# Side-chain chemistry at the interface of a minibinder and a DUF3303 protein

A site that mixes aromatic and aliphatic side chains with amides and positive charges poses a double problem: a binder must cover the nonpolar surface while leaving the polar groups either solvated or paired. The DUF3303 domain-containing protein of a Candidatus Lokiarchaeota archaeon presented such a site, spread over helices, strands and a loop, and it was examined here with a 94-residue minibinder.

Target sequence: MAFYMVTFTYPPNKAKEIGQTFLSKKNIKLPDYIKQVNVFVVMDNDVKSYIIYEVENDKTHNALIAIANRFTDYFDIEGSKFKIEPLLTTKEALNLIGLA

Starting binder sequence: STATADVTIDGKKKKVKSPASDLNSPEGFLQLLTYIVAEFAGKSPEDAMMNPAFQGGILYDRQQIRKNKKMTAKKNGKTYKLSEALENVEKQLQ

The two are predicted to dock like this:
Amino acid sequence: MAFYMVTFTYPPNKAKEIGQTFLSKKNIKLPDYIKQVNVFVVMDNDVKSYIIYEVENDKTHNALIAIANRFTDYFDIEGSKFKIEPLLTTKEALNLIGLA
Amino acid sequence: STATADVTIDGKKKKVKSPASDLNSPEGFLQLLTYIVAEFAGKSPEDAMMNPAFQGGILYDRQQIRKNKKMTAKKNGKTYKLSEALENVEKQLQ
């Protein structure tokens, strides 16, 4: 399995516009092969969400495109930002240095 | 028991069914709002709650309910005006 972390942030005064965008588009659902494993929220100077997605290894590039496309819905909202990071498991990281 | 809300968000009318048991409590009203957000987003309530825009969706629905005083919910034969139910819940949270 492969994992992506999305960091999504927006200013608190844009929260209603973020919500309206979510509500006004019958969301293009992420394909069924992309599983959202977790979401965590930090209420700081901006509203920040950490979302972890899981996909099969042979679908990683299609997942990247689909995840990026989903977050482009928020491009028109000033101050909104997203970042997509590919992740390694601890085992995968150890394999890179010959310890697993 | 269930509640059925007649809501209009951005000109779209929907009937939204919710298991909300007490529309006069903050918890029951939040559950209704959760089902409204999910219905308009085209998601299950569980998936909507996991969406990073969910909190914004709740805030937007509250704003729309304040602005459109004709939105209602029906439970056990009783009709609730959503704007009045929202105001009552907000007073409890002050």

All structures and outcomes below were computed by a structure prediction model, and real binding may differ.

In the starting complex, the binder's first helix lay against target Phe22 and Leu23. Its second helix and the following loop reached the target's strands, while its third helix ran past target Lys16 and Gln20. Each mutant was made from the best design so far and compared with it, and its mutations were carried forward only if predicted binding improved.

## The first helix beside target Phe22

The A41W mutant was predicted to bind worse than the starting design. Binder Ala41, in the first helix, had rested against target Phe22, but with tryptophan there the binder could not be placed reliably. An indole ring probably needed more room than the methyl group had occupied.

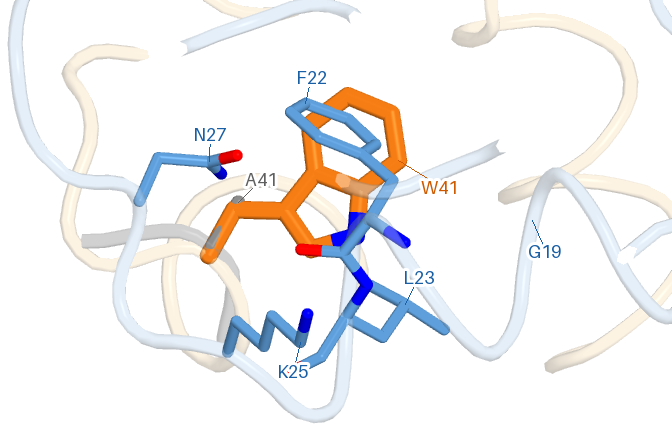
A41W laid onto the earlier pose near target Phe22, Leu23 and Asn27, with the old side chain in gray, the new one in orange and target residues in blue. Here and below, any dashes link polar atoms that lie close in one sampled model; a bond that most other predictions lack is treated as absent in the text.

With A41K, computed binding also went down. The alanine's contact with target Phe22 gave way to an uncertain arrangement of the two chains. Lysine is flexible, but its length and charge may both have been awkward so near the target surface.

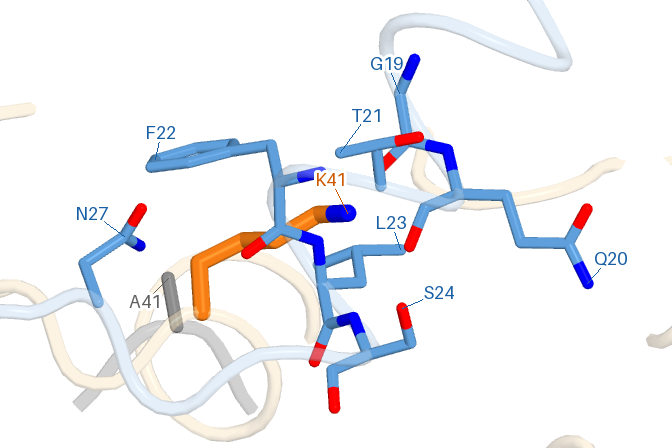
A41K superimposed on the earlier pose, beside target Phe22, Leu23 and Asn27.

## The third helix and the residues leading into it

Y60S lowered computed binding. In the third helix, binder Tyr60 had lain against target Lys16 and Gln20 and formed a hydrogen bond with the glutamine. Serine retains a hydroxyl, but presumably held it too near the backbone and offered little surface for packing. The mutant's own contacts could not be established.

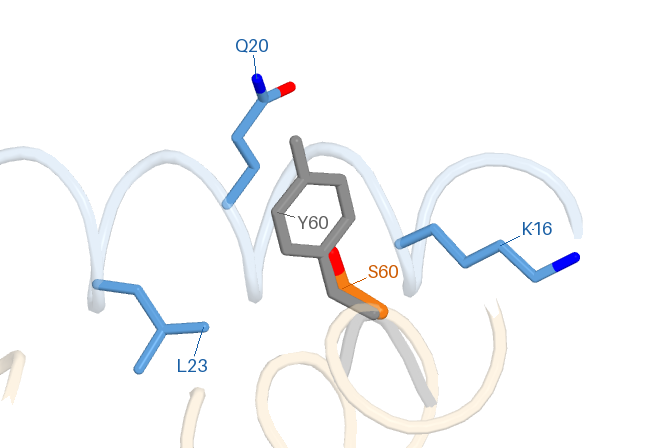
Y60S overlaid on the earlier pose, with target Lys16, Gln20 and Leu23.

The loop mutation P52I gave a design predicted to bind worse. Binder Pro52 had nestled against a hydrophobic cluster of target Phe8, Ile51 and Phe71, whereas the mutant had no dependable placement. Since isoleucine is also nonpolar, the compact shape of proline or its restraint of the backbone was the likelier requirement.

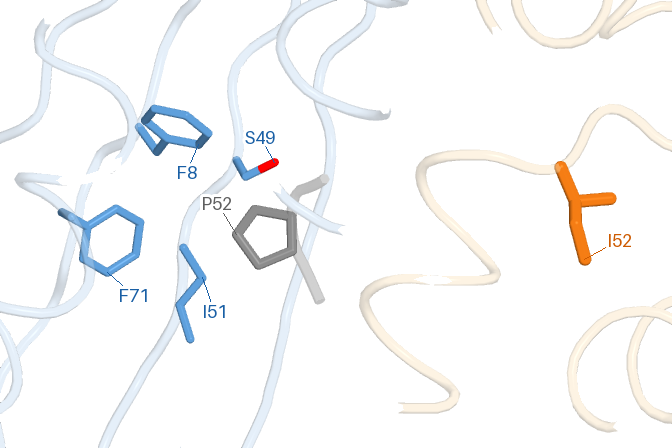
P52I laid onto the earlier pose, among target Phe8, Ser49, Ile51 and Phe71.

Computed binding fell with L59K. Binder Leu59, in the third helix, had only grazed target Ala15 and Lys16, and the mutant complex was poorly defined. Repulsion between the new lysine and target Lys16 was possible, although such marginal contacts explained little.

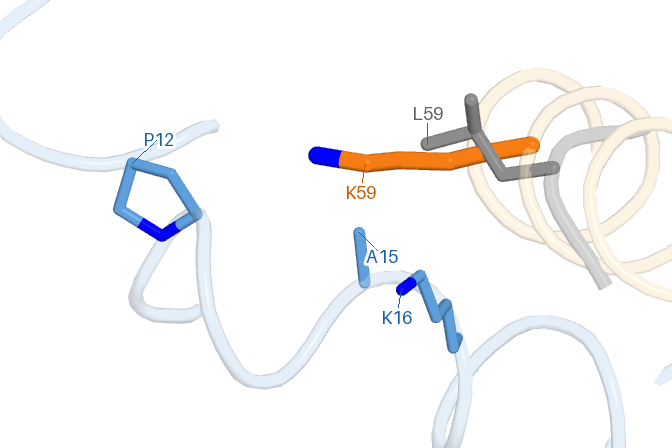
L59K beside target Pro12, Ala15 and Lys16.

The triple mutant K43E/M50K/N51K was predicted to bind worse. Binder loop residues Lys43 and Asn51 had both touched target Phe22, with Lys43 near the like charge of target Arg70. Binder Met50, in the second helix, had lain across target Gln36, Asn38 and Val39, with a backbone hydrogen bond to Gln36. Any relief of repulsion by the glutamate may have been outweighed by the new lysines, but the mutant's geometry was unreliable and the effects could not be separated.

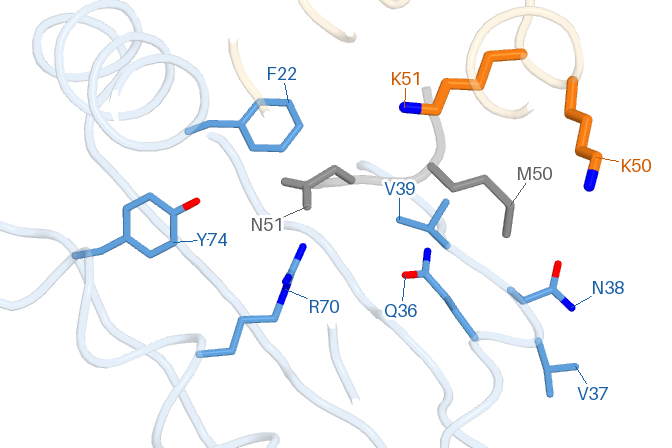
M50K/N51K on the earlier pose, with target Phe22, Gln36, Asn38, Val39 and Arg70.

L59Y likewise reduced computed binding. The light contact of binder Leu59 with target Ala15 and Lys16 was replaced by no trustworthy arrangement. Tyrosine is uncharged, so repulsion could not account for both mutants at this position. Leucine may instead have suited the binder's own helix, a role that interface contacts would not reveal.

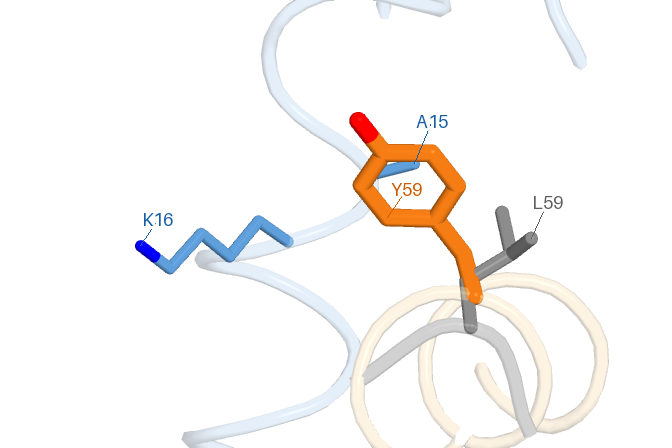
L59Y next to target Ala15 and Lys16.

## Small residues facing the target helix

For A41S/F54L/Y60F, computed binding went down. Binder Ala41 had contacted target Phe22, which Phe54 in the binder's third helix merely brushed. Phenylalanine at binder position 60 lacked the hydroxyl with which tyrosine could hydrogen bond to target Gln20. With the complex ill defined, this mutant alone could not show which mutation was responsible.

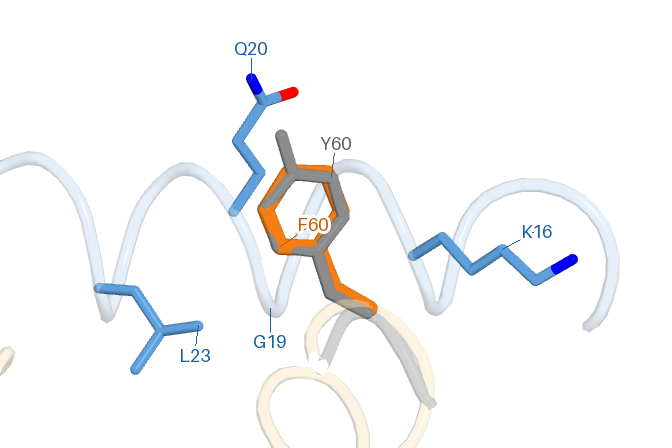
Y60F superimposed on the earlier pose, near target Lys16, Gly19, Gln20 and Leu23.

On its own, A41S was also predicted to bind worse, so it could have contributed to the preceding result. The mutant could not be seated with confidence against target Phe22, where the alanine had been. Serine adds only a hydroxyl, which suggested that this position was sensitive even to a small gain in size or polarity.

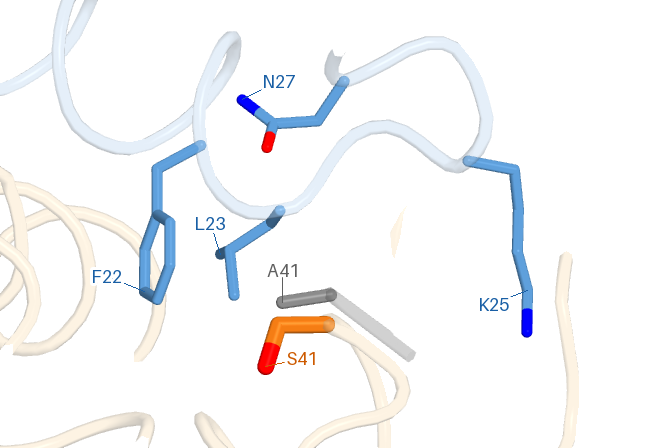
A41S with target Phe22, Leu23, Lys25 and Asn27.

The neighbouring mutation G42S lowered computed binding. Binder Gly42, in the loop after the first helix, had made no persistent contact with the target, and the mutant's placement was uncertain, so contacts offered no explanation. Glycine permits backbone angles that are costly for other residues, and the turn may have depended on them.

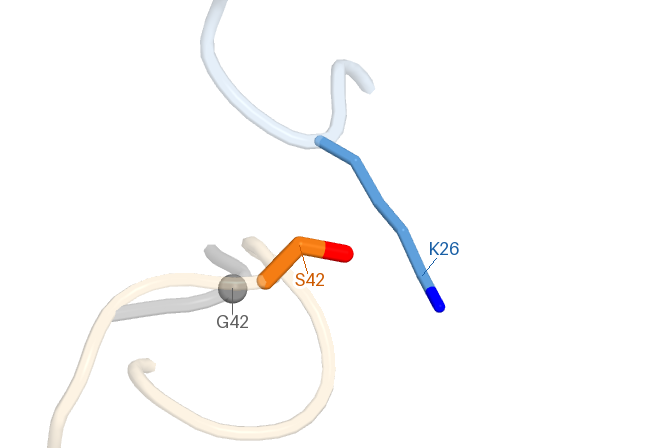
G42S overlaid on the earlier pose, with target Lys26.

The G56D mutant was predicted to bind worse. Binder Gly56, in the third helix, had skimmed target Tyr10, Ala15, Lys16 and Gly19. No reliable complex emerged with aspartate, which plausibly crowded this close approach and placed a charge where water had limited access. The starting sequence remained the best design so far.

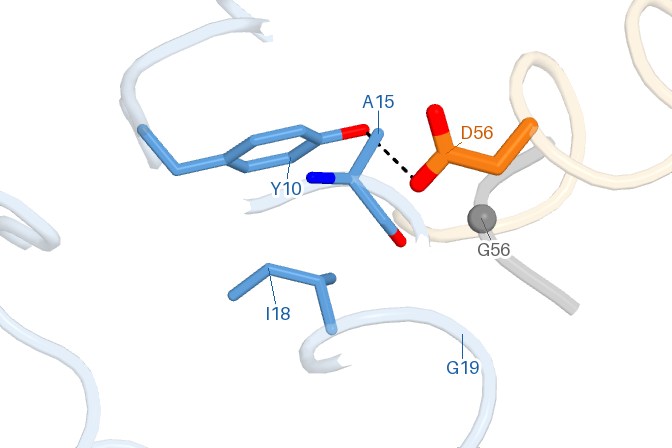
G56D among target Tyr10, Ala15, Ile18 and Gly19.

## Around target Leu23 and the adjoining loop

With K12R, computed binding went up, and the mutation was carried forward. Lys12, on the binder's second strand, had had no lasting partner on the target. Arginine formed a hydrogen bond to the backbone of target Leu23 and lay against target Lys25, although binder Asp10 lost its packing against target Gln20. The longer reach and multiple donors of the guanidinium group probably made the backbone accessible without any change in net charge.

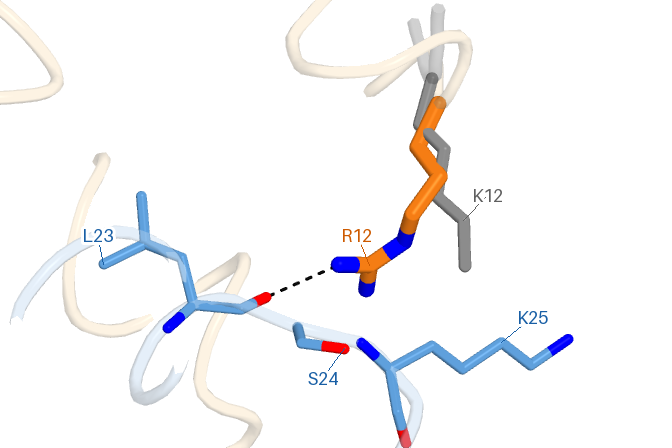
K12R beside target Leu23, Ser24 and Lys25.

F40V/A53Y/G57S was predicted to bind far worse than the K12R design. Phe40, in the binder's first helix, had covered target Leu23. In the third helix, binder Ala53 had met target Ile18 and Phe22, and binder Gly57 had lightly touched target Gly19 and Leu23. The mutations may have removed packing in one place while overfilling others, but the complex was unresolved and no single mutation could be blamed.

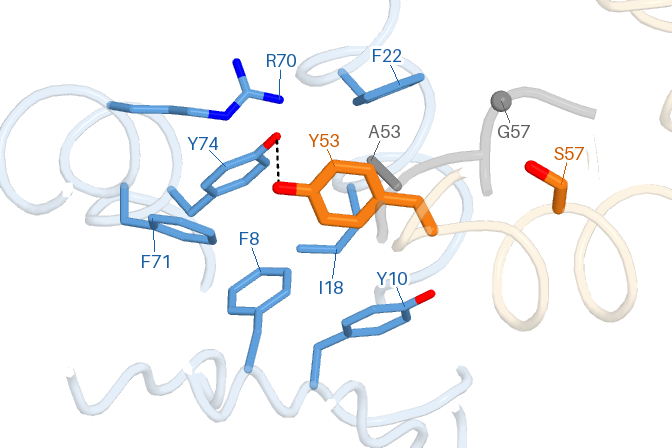
A53Y/G57S with target residues including Ile18, Phe22, Phe71 and Tyr74.

A41L sent computed binding sharply down. In the best design so far, binder Ala41 both touched target Phe22 and made a backbone hydrogen bond to target Asn27; neither interaction could be confirmed with leucine. Because leucine is nonpolar and favors helices, its bulk was the probable cause, consistent with the preference for alanine over tryptophan, lysine and serine.

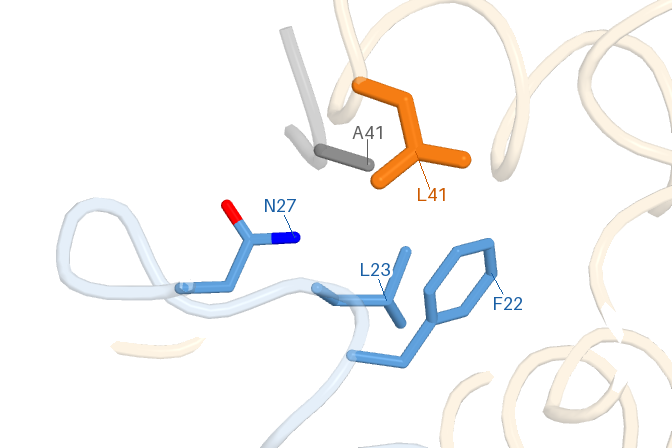
A41L near target Phe22, Leu23 and Asn27.

## Target Arg70 and the strand surface

The N51D mutant was predicted to bind better and became the best design so far. Aspartate preserved this binder loop position's contact with target Phe22 and added a salt bridge to target Arg70. Elsewhere, binder Tyr60 gained contact with target Gly19, while binder Ala48 and Ala53 lost their contacts with target Phe22 and Ile18, respectively. Asparagine and aspartate have nearly the same shape, so the complementary charge was the most likely source of the gain.

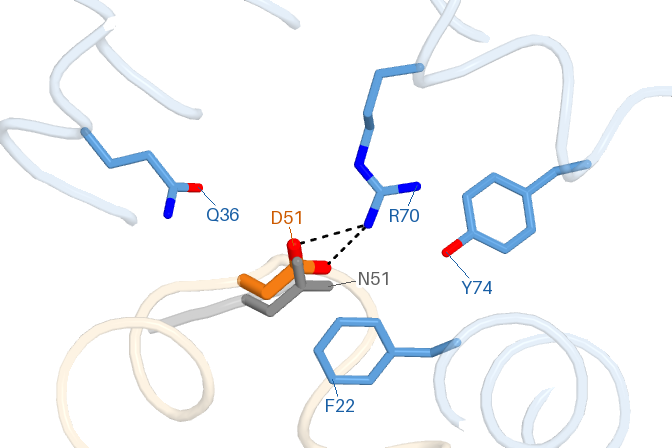
N51D with target Phe22, Gln36, Arg70 and Tyr74.

Computed binding rose with D47E/Q55I/D61V, and all three mutations were retained. In the binder's third helix, Gln55 had scarcely reached target Val41, whereas isoleucine packed against this strand residue. Binder Glu47, in the second helix, made a glancing contact with target Gln36 where aspartate had had no steady partner, and binder position 61 remained at the fringe of target Leu23. The hydrophobic pairing at position 55 was an appealing explanation, but it was not tested alone.

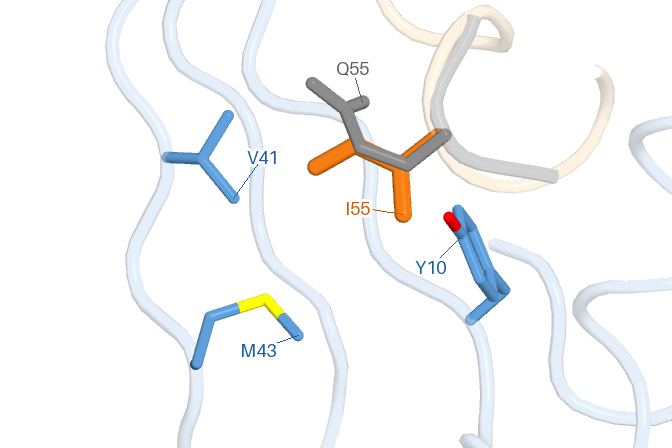
Q55I beside target Tyr10, Val41 and Met43.

## The helical face from target Lys16 to Phe22

V37W was predicted to bind far worse than the best design so far. Binder Val37, in the first helix, had sat against target Phe22, and the tryptophan mutant could not be positioned with any certainty. Aromatic rings can pack well together, but here the indole probably exceeded the space available.

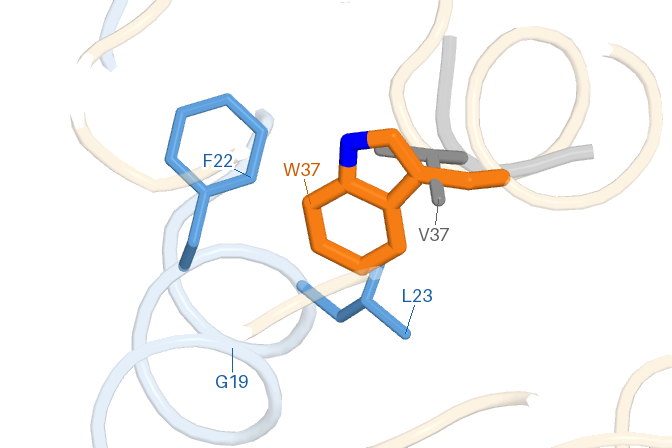
V37W near target Gly19, Phe22 and Leu23.

With D51Y, computed binding dropped steeply. Tyrosine touched both Phe22 and Arg70 of the target, but the salt bridge was gone. Binder Ala41 also lost its backbone hydrogen bond to target Asn27, and binder Met50 and Pro52 parted from target Val37 and Phe71, respectively. The ring thus appeared both to remove a charge pair and to unsettle the surrounding interface.

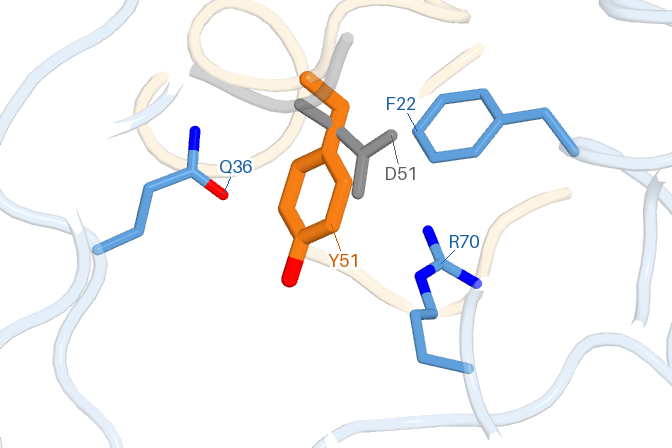
D51Y with target Phe22, Gln36 and Arg70.

The Y60A mutant was predicted to bind worse. Binder Tyr60 had covered target Lys16, Gly19 and Gln20, whereas alanine only brushed these residues and target Leu23. The hydrogen bonds to Gln20 from binder Tyr60 and Asp10 both disappeared, and closer packing of binder Val61 against Leu23 evidently did not compensate. As with serine, a short side chain seemed unable to span the gap to the target helix.

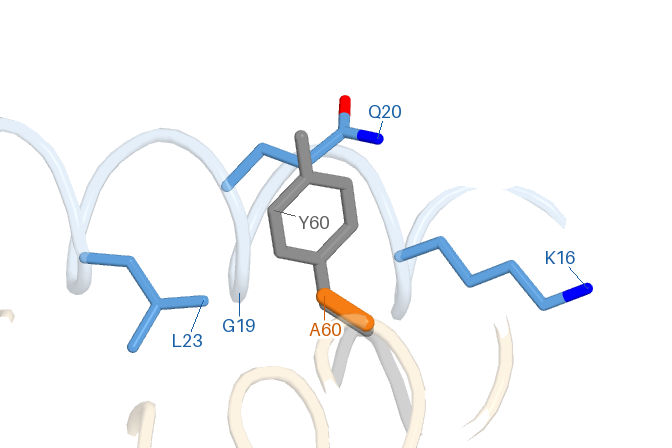
Y60A beside target Lys16, Gly19, Gln20 and Leu23.

## The interface as a whole

The best design overall carried K12R/D47E/N51D/Q55I/D61V. It was predicted to bind far better than the starting design, and its interface was modelled with confidence.

Final binder sequence: STATADVTIDGRKKKVKSPASDLNSPEGFLQLLTYIVAEFAGKSPEEAMMDPAFIGGILYVRQQIRKNKKMTAKKNGKTYKLSEALENVEKQLQ

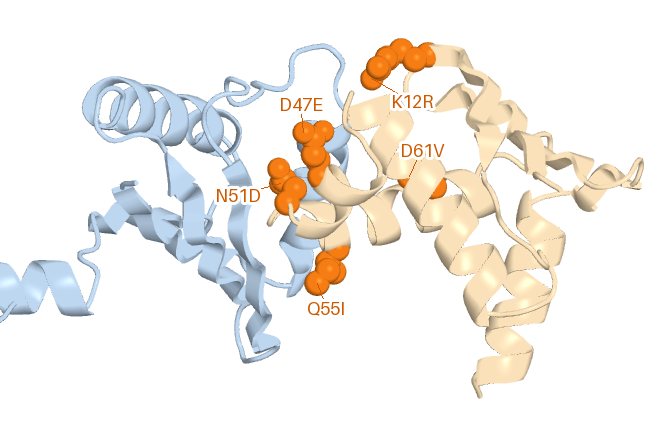
The whole final complex, with the target in pale blue, the binder in pale orange and the side chains that differ from the start as orange spheres.

The predictions favored a close, largely nonpolar fit around target Phe22, formed in part by binder Val37, Ala41 and Ala53, with binder Phe40 covering target Leu23. Across the target's strands, they favored proline at binder position 52, against the cluster of Phe8, Ile51 and the helical Phe71. Binder Met50 along target Gln36 to Asn38 and binder Ile55 on target Val41 extended this surface, although the individual contributions of positions 40, 50, 53 and 55 were not isolated.

Around that centre, the predictions favored side chains with the reach or charge to meet a specific partner: arginine at binder position 12 for the backbone of target Leu23, aspartate at 51 for target Arg70, and tyrosine at 60 for packing along the target helix and hydrogen bonding to Gln20. They disfavored bulky residues at binder positions 37 and 51, every replacement tried for Ala41, and shortening of Tyr60. They also favored keeping binder Gly42, Gly56 and Leu59, which had little or no contact with the target and yet lowered computed binding when replaced.